# Side-chain swaps in a minibinder against a DUF1905 domain-containing protein

The target is a bacterial DUF1905 domain-containing protein.

Target sequence: MLELNFEAELVEWRGPAPFFFAPIPSDCTGDIRAAAKLASYGWGVIPVTATIDGVAFTTSLFPKDGNYLLPLKVAVRKRHGITVGDRLSIGMSIVPLAV

Starting binder sequence: SKKFKRLFKNIKDNLDNYTPDELDDLTEIISLVIAFVFADSLPPSVTKKQKDSFTKQLEAIYEASQRPGKTKEDAKAIYRAYYNLFIEILKAMQ

Here is the predicted structure of the unmutated complex.
Amino acid sequence: MLELNFEAELVEWRGPAPFFFAPIPSDCTGDIRAAAKLASYGWGVIPVTATIDGVAFTTSLFPKDGNYLLPLKVAVRKRHGITVGDRLSIGMSIVPLAV
Amino acid sequence: SKKFKRLFKNIKDNLDNYTPDELDDLTEIISLVIAFVFADSLPPSVTKKQKDSFTKQLEAIYEASQRPGKTKEDAKAIYRAYYNLFIEILKAMQ
């Protein structure tokens, strides 16, 4: 099991629809990549449990440009009053799949 | 992206086997994969009119996915709409 705590600034990606991510600090990527070998859906997409203000939610990490992005769903953003540019303190856990 | 094509097709063919929460997570995955395809710069064979059409369809599916009070049948329909669009984008990229 990998557990991380980090701070990130929420960013918006405007593709065909708005997506909102907390970019994971680059110094965490090695540990995440190692955990991904045992927990990935494939192509490096990794199921995680994240925690903001003591409230957990599920999502998946998405690899981008050698780093990882943590999506924040609209329900999570509304619950915590989160908007683009906010700095967030995020707990996250990744459980490697048993072989 | 042949692995995603197989994965998303298998999910589409077995939608009844998932809970609403699982469908929400799977829908998030396919929507983000589609977004990453757009971010990687579609090949010149995909015209601006095709890109605009794909964008409008994605916006409509996203808006439907954000409506409150979705049933399981609504969640299955939303996933199916993303899947059909993903396939259409892949065809346009050939």

All structures and effects on binding described here are computed, so they are plausible estimates rather than measurements.

## Phe4 to Leu

Swapping Phe4 to Leu is predicted to leave binding about unchanged. In the binder's first helix, Phe4 rests against the target's Trp43 and Val45. Leucine keeps Trp43 and trades Val45 for Tyr41, so one hydrophobic contact may make up for another. The starting design remains the current lead.

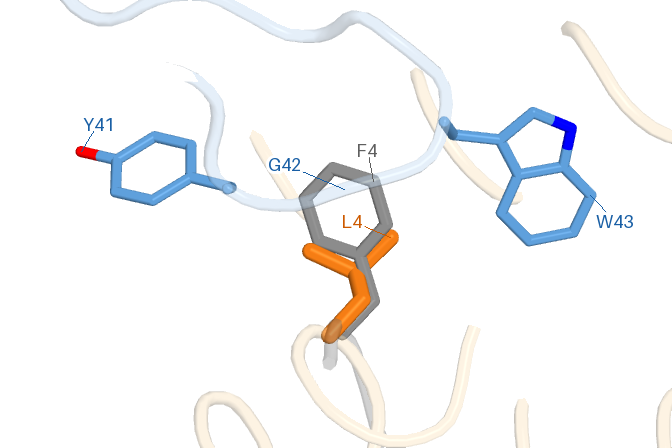
Phe4 to Leu near target Tyr41, Gly42 and Trp43, with the old binder laid onto the new pose, the old side chain gray, the new one orange and target residues blue. Only one of the repeated predictions is pictured each time, with dashes for its possible hydrogen bonds; the description keeps to bonds found in a majority of the models.

## Leu58 to Ala

The Leu58 to Ala variant is expected to keep the affinity of the current lead. Both side chains reach the target's Pro16 from helix 3, which suggests that leucine's extra carbons add little here. The swap is not carried forward.

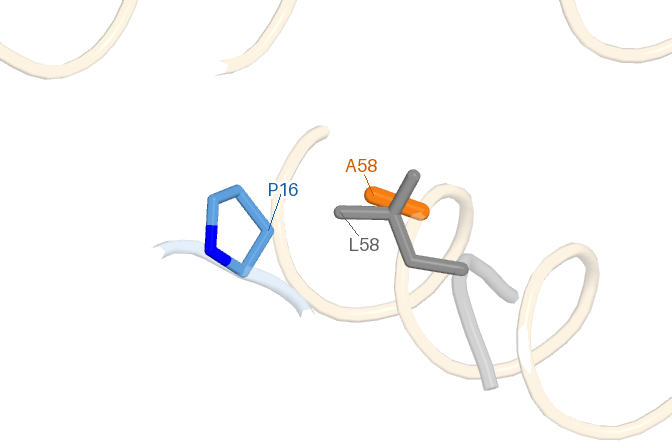
Leu58 to Ala beside target Pro16.

## Phe36 to Arg

With Phe36 to Arg introduced, the computed affinity falls. Phe36, in helix 2, lies against the target's Trp13 and Phe62. The variant cannot be placed reliably on the target, so its contacts are unknown, but a flexible, charged side chain is probably a poor substitute for a ring on this aromatic surface. Phe36 stays.

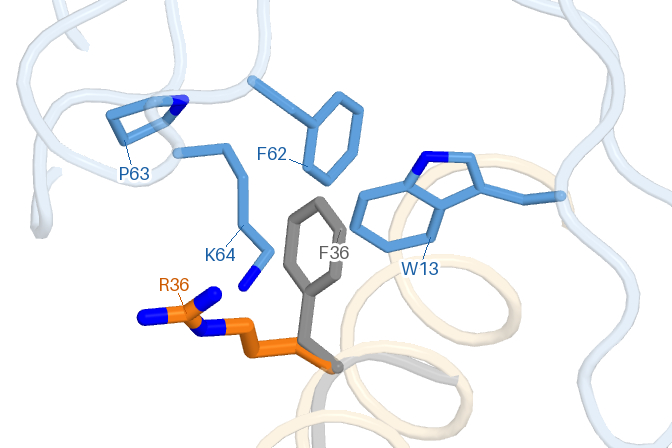
Phe36 to Arg, laid onto the earlier design's pose, with target Trp13, Phe62, Pro63 and Lys64.

## Glu28 to Ala

Changing Glu28 to Ala is predicted to weaken binding. From helix 2, the glutamate forms a hydrogen bond with the target's Thr59 and lies along Lys73. Alanine's methyl group has neither the polarity nor the length to do the same. That may explain the loss, although the variant has no dependable pose to confirm it. Glu28 is retained.

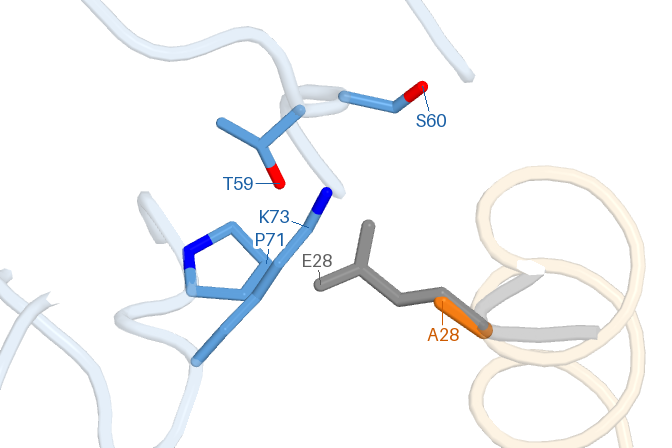
Glu28 to Ala, laid onto the earlier design's pose, with target Thr59, Ser60, Pro71 and Lys73.

## Ile78 to Val

The Ile78 to Val variant is expected to bind about as well as the current lead. Neither residue makes a lasting contact with the target from this site in helix 4. Elsewhere, binder Lys3 comes to rest on target Tyr41 without evident benefit, and the swap is not kept.

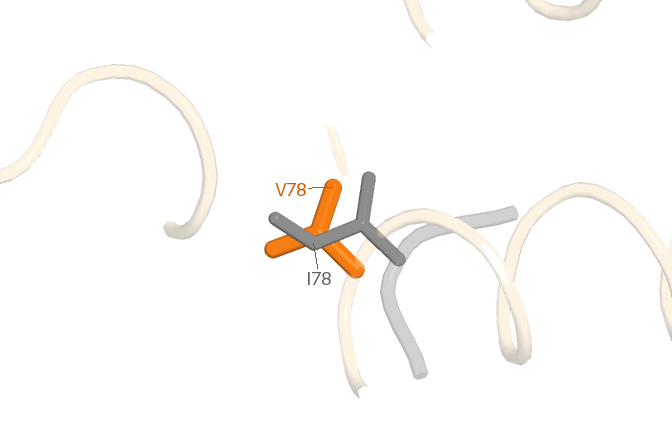
Ile78 to Val, with no target residue close enough to be drawn.

## Phe36 to Tyr

With Phe36 changed to Tyr, the modelled affinity drops. Tyrosine preserves the ring that meets the target's Trp13 and Phe62 and adds only a hydroxyl, yet no reliable bound arrangement emerges. Together with the arginine result, this suggests that the site tolerates added polarity or length poorly. The current lead is unchanged.

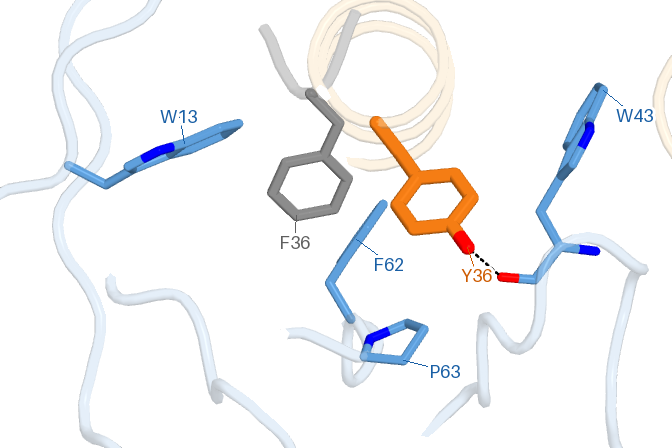
Phe36 to Tyr among target Trp13, Trp43, Phe62 and Pro63.

## Leu58 to Phe

Swapping Leu58 to Phe is predicted to strengthen binding greatly. Leucine touches only the target's Pro16, whereas phenylalanine also reaches Ala17 and Phe19. A broad ring seems to cover surface that both leucine and alanine leave unused.

Other contacts shift too. Binder Ala39 meets target Trp13, binder Tyr62 gains target Phe19 as binder Ser31 loses it, and binder Glu28 turns its contact with target Lys73 into a salt bridge. This variant becomes the current lead.

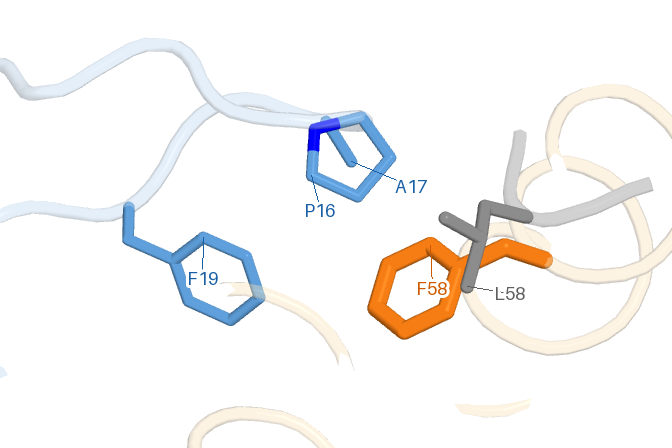
Leu58 to Phe beside target Pro16, Ala17 and Phe19.

## Ile29 to Asp

The Ile29 to Asp variant is expected to match the affinity of the current lead. This helix 2 position gives up packing against the target's Tyr41, Ser60 and Phe62 for a salt bridge with Lys73. Binder Asp24 loses its own bridge to that lysine and binder Asp25 leaves target Thr58, while binder Lys3 and Phe4 pick up target Tyr41. Gains and losses appear to cancel, and the swap is not adopted.

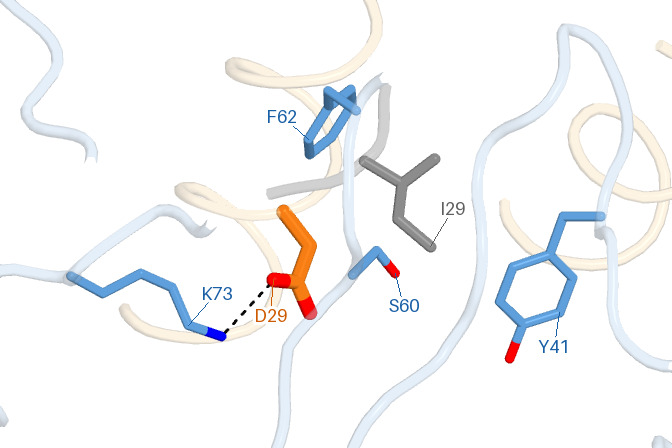
Ile29 to Asp with target Tyr41, Ser60, Phe62 and Lys73.

## Leu7 to Ile, Val37 to Leu and Gln66 to Trp

With Leu7 to Ile, Val37 to Leu and Gln66 to Trp introduced, the computed affinity holds steady. In helix 1, Ile7 only grazes the target's Tyr41, against which leucine sat. In helix 2, Leu37 loses valine's contact with target Trp43. In helix 3, Trp66 meets target Val74, as glutamine did. The individual effects may be small or may offset each other, and none of the swaps is kept.

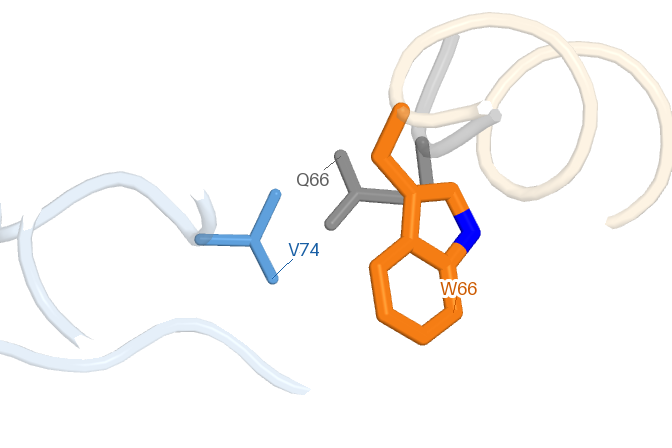
Gln66 to Trp beside target Val74.

## Leu32 to Phe

Changing Leu32 to Phe is predicted to weaken binding severely. From helix 2, leucine nestles among Phe19, Phe21, Phe62 and Pro71 on the target's strands. Phenylalanine retains Phe21 and Phe62 but loses Phe19 and Pro71. Both side chains are hydrophobic, so the likely cause is shape, with a rigid ring unable to settle where branched leucine fits. Leu32 stays.

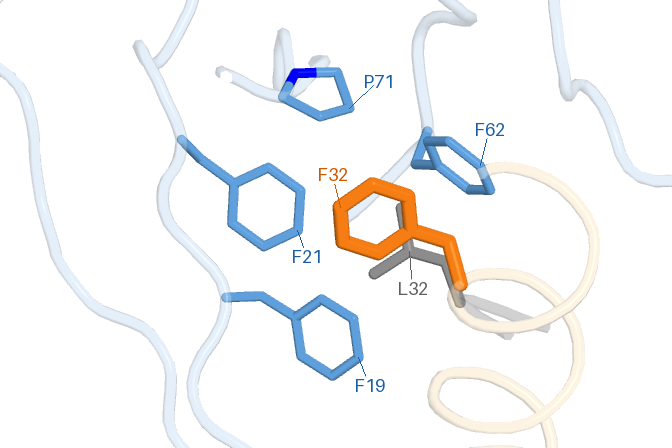
Leu32 to Phe among target Phe19, Phe21, Phe62 and Pro71.

## Asp24 to Tyr, Leu32 to Phe and Tyr62 to Arg

The variant combining Asp24 to Tyr, Leu32 to Phe and Tyr62 to Arg is expected to lose much affinity. In the current lead, Asp24 pairs with target Lys73 and Leu32 fills its hydrophobic site. Binder Tyr62, in helix 3, covers target Ala17, Pro18 and Phe19 and hydrogen bonds to the Pro18 backbone. The variant's pose is too uncertain to give new contacts. Leu32 to Phe is very costly alone, so the other swaps cannot be judged, and all are dropped.

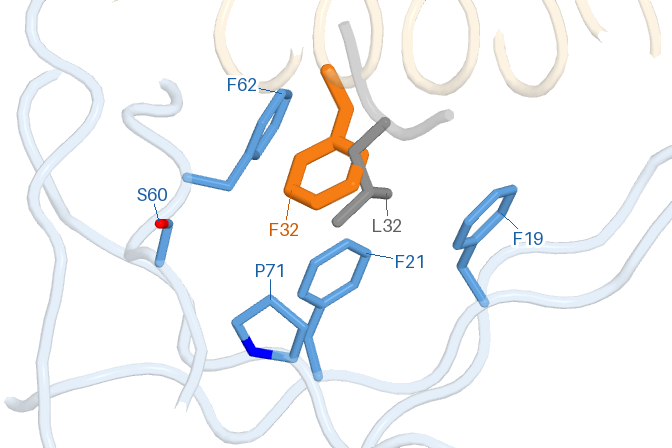
Leu32 to Phe with target Phe19, Phe21, Ser60, Phe62 and Pro71.

## Glu28 to Ser, Ile29 to Leu and Tyr62 to Ile

With Glu28 to Ser, Ile29 to Leu and Tyr62 to Ile in place, the modelled affinity falls sharply. Serine loses glutamate's hydrogen bond to target Thr59, its contact with Pro71 and its salt bridge to Lys73. Binder Leu29 still meets target Tyr41 and Phe62, but binder Ile62 only brushes target Ala17 and Phe19 and lacks the hydrogen bond to Pro18. The losses at positions 28 and 62 are plausible causes, though neither is isolated here. The current lead stands.

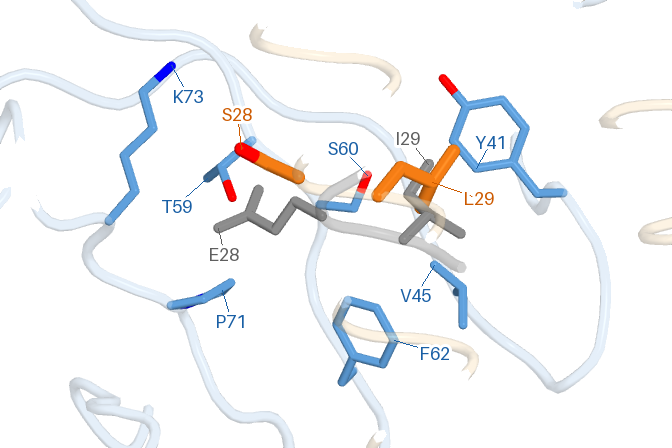
Ile29 to Leu and Glu28 to Ser with target residues including Tyr41, Thr59, Phe62 and Lys73.

## Phe38 to Met

Swapping Phe38 to Met is predicted to strengthen binding. Either side chain leans on the target's Pro16 from helix 2, and the new contact is elsewhere, between binder Phe36 and target Lys64. Flexible methionine may let the helix seat more comfortably, but the contacts do not clearly explain the gain. This variant, which also carries Phe58, becomes the current lead.

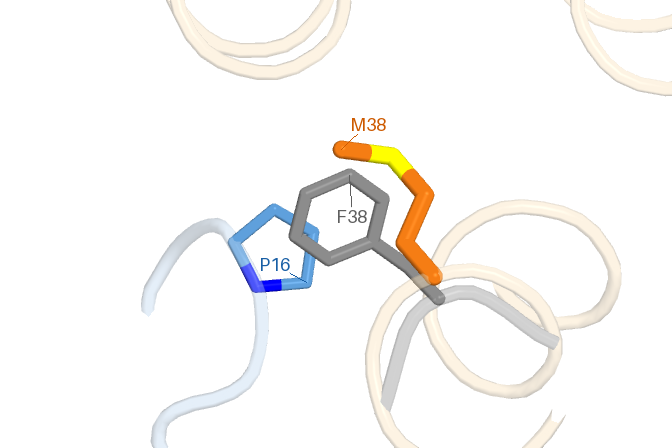
Phe38 to Met beside target Pro16.

## Phe4 to Leu, with Met38 and Phe58 present

The Phe4 to Leu variant of this lead is expected to lose affinity. Phenylalanine here touches the target's Gly42, Trp43 and Val45, whereas leucine touches Tyr41 and Trp43. Binder Asp25 also stops packing against target Thr58. The same swap is neutral in the starting design, so its effect seems to depend on the surrounding interface. It is not adopted.

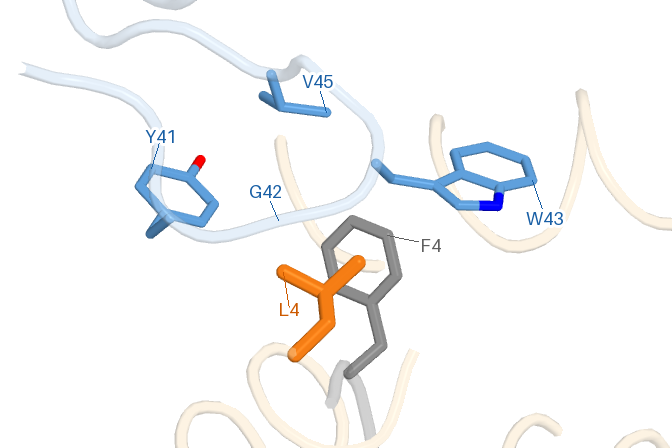
Phe4 to Leu with target Tyr41, Gly42, Trp43 and Val45.

## Phe4 to Leu, Ile29 to Asp and Ser41 to Val

With Phe4 to Leu, Ile29 to Asp and Ser41 to Val introduced together, the computed affinity rises. Leu4 again meets target Tyr41 and Trp43, and Asp29 exchanges Tyr41 for a salt bridge with target Lys73. In helix 2, binder Val41 reaches target Trp43, where serine had no stable contact.

Binder Ser1 also meets Trp43, and binder Ser1 and Glu28 gain hydrogen bonds to the target backbone at Tyr41 and Val74, respectively. Binder Asp24 releases Lys73, and binder Asp25 leaves target Thr58. Leu4 and Asp29 bring no gain singly, but Val41 is never tested alone, so the credit belongs to the combination. It becomes the current lead.

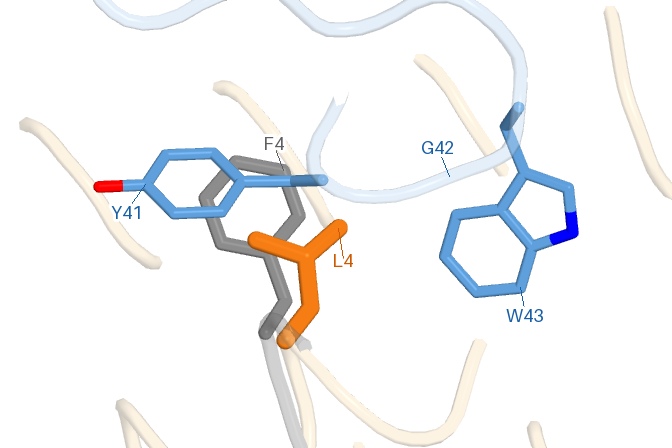
Phe4 to Leu, with the old binder laid onto the new pose, near target Tyr41, Gly42 and Trp43.

## Tyr18 to Phe

Changing Tyr18 to Phe is predicted to leave binding much as it is. This binder loop position has no persistent contact with the target in either form, so the hydroxyl probably matters little to the interface. The current lead keeps Tyr18.

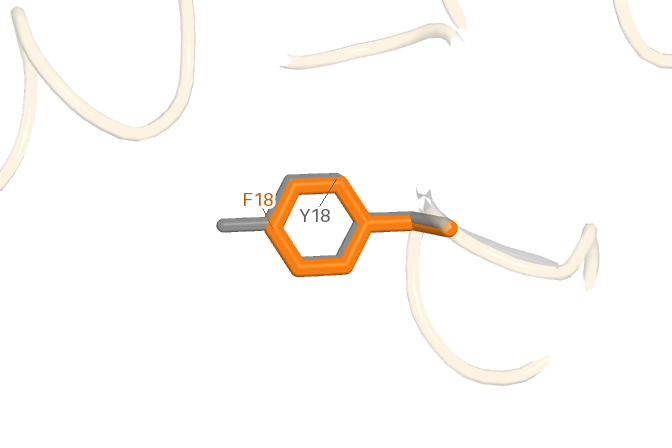
Tyr18 to Phe, with no target residue near enough to be drawn.

## Ser1 to Phe, Lys3 to Met and Asp29 to Trp

The variant with Ser1 to Phe, Lys3 to Met and Asp29 to Trp is expected to bind far more weakly. Phe1 keeps target Trp43 but loses Gly42 and the hydrogen bond to the Tyr41 backbone. Met3 keeps target Tyr41 and adds Leu97. Trp29 gives up the salt bridge with target Lys73, instead lying against Tyr41 and hydrogen bonding to Ser60. The added hydrophobic bulk apparently fails to repay the lost polar contacts, though no single swap can be blamed. None is kept.

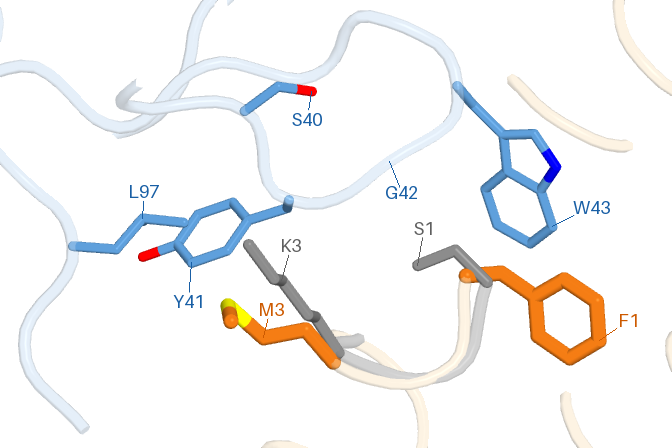
Ser1 to Phe and Lys3 to Met with target Ser40, Tyr41, Gly42, Trp43 and Leu97.

## Phe4 to Leu, Ile29 to Asp, Phe38 to Met, Ser41 to Val and Leu58 to Phe

The best design overall carries these five swaps. It is predicted to bind far better than the starting design, and its interface is modelled with confidence.

Final binder sequence: SKKLKRLFKNIKDNLDNYTPDELDDLTEDISLVIAFVMADVLPPSVTKKQKDSFTKQFEAIYEASQRPGKTKEDAKAIYRAYYNLFIEILKAMQ

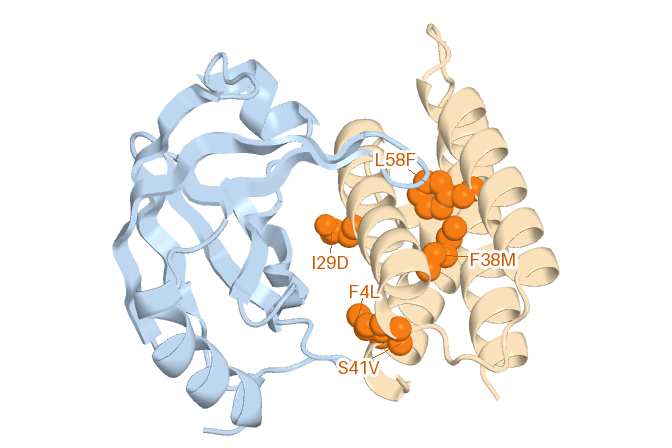
The final complex, with the target pale blue, the binder pale orange and the side chains that differ from the start as orange spheres.

## What the predictions favor

The predictions favor a binder whose second helix lays closely fitted hydrophobic side chains on the target's strands. Binder position 32 suits leucine, set among target Phe19, Phe21, Phe62 and Pro71, and position 36 suits phenylalanine against target Phe62. Around target Pro16, they prefer phenylalanine at binder position 58 and methionine at 38, with binder Tyr62 covering the adjacent Ala17 and Pro18.

Near target Lys73 they favor acidic side chains. Binder Glu28 has the clearest support, while Asp25 and Asp29 supply the salt bridges in the final model. The target loop bearing Tyr41 and Trp43 is met by binder Ser1 and by hydrophobic residues including Leu4, Leu7, Val37 and Val41. Leu4, Asp29 and Val41 are supported only as a set.

The predictions disfavor phenylalanine at binder position 32, arginine or tyrosine at 36, and shortening Glu28. Replacing binder Tyr62, or placing large aromatics at positions 1 and 29, also looks risky, although that evidence comes only from combined swaps.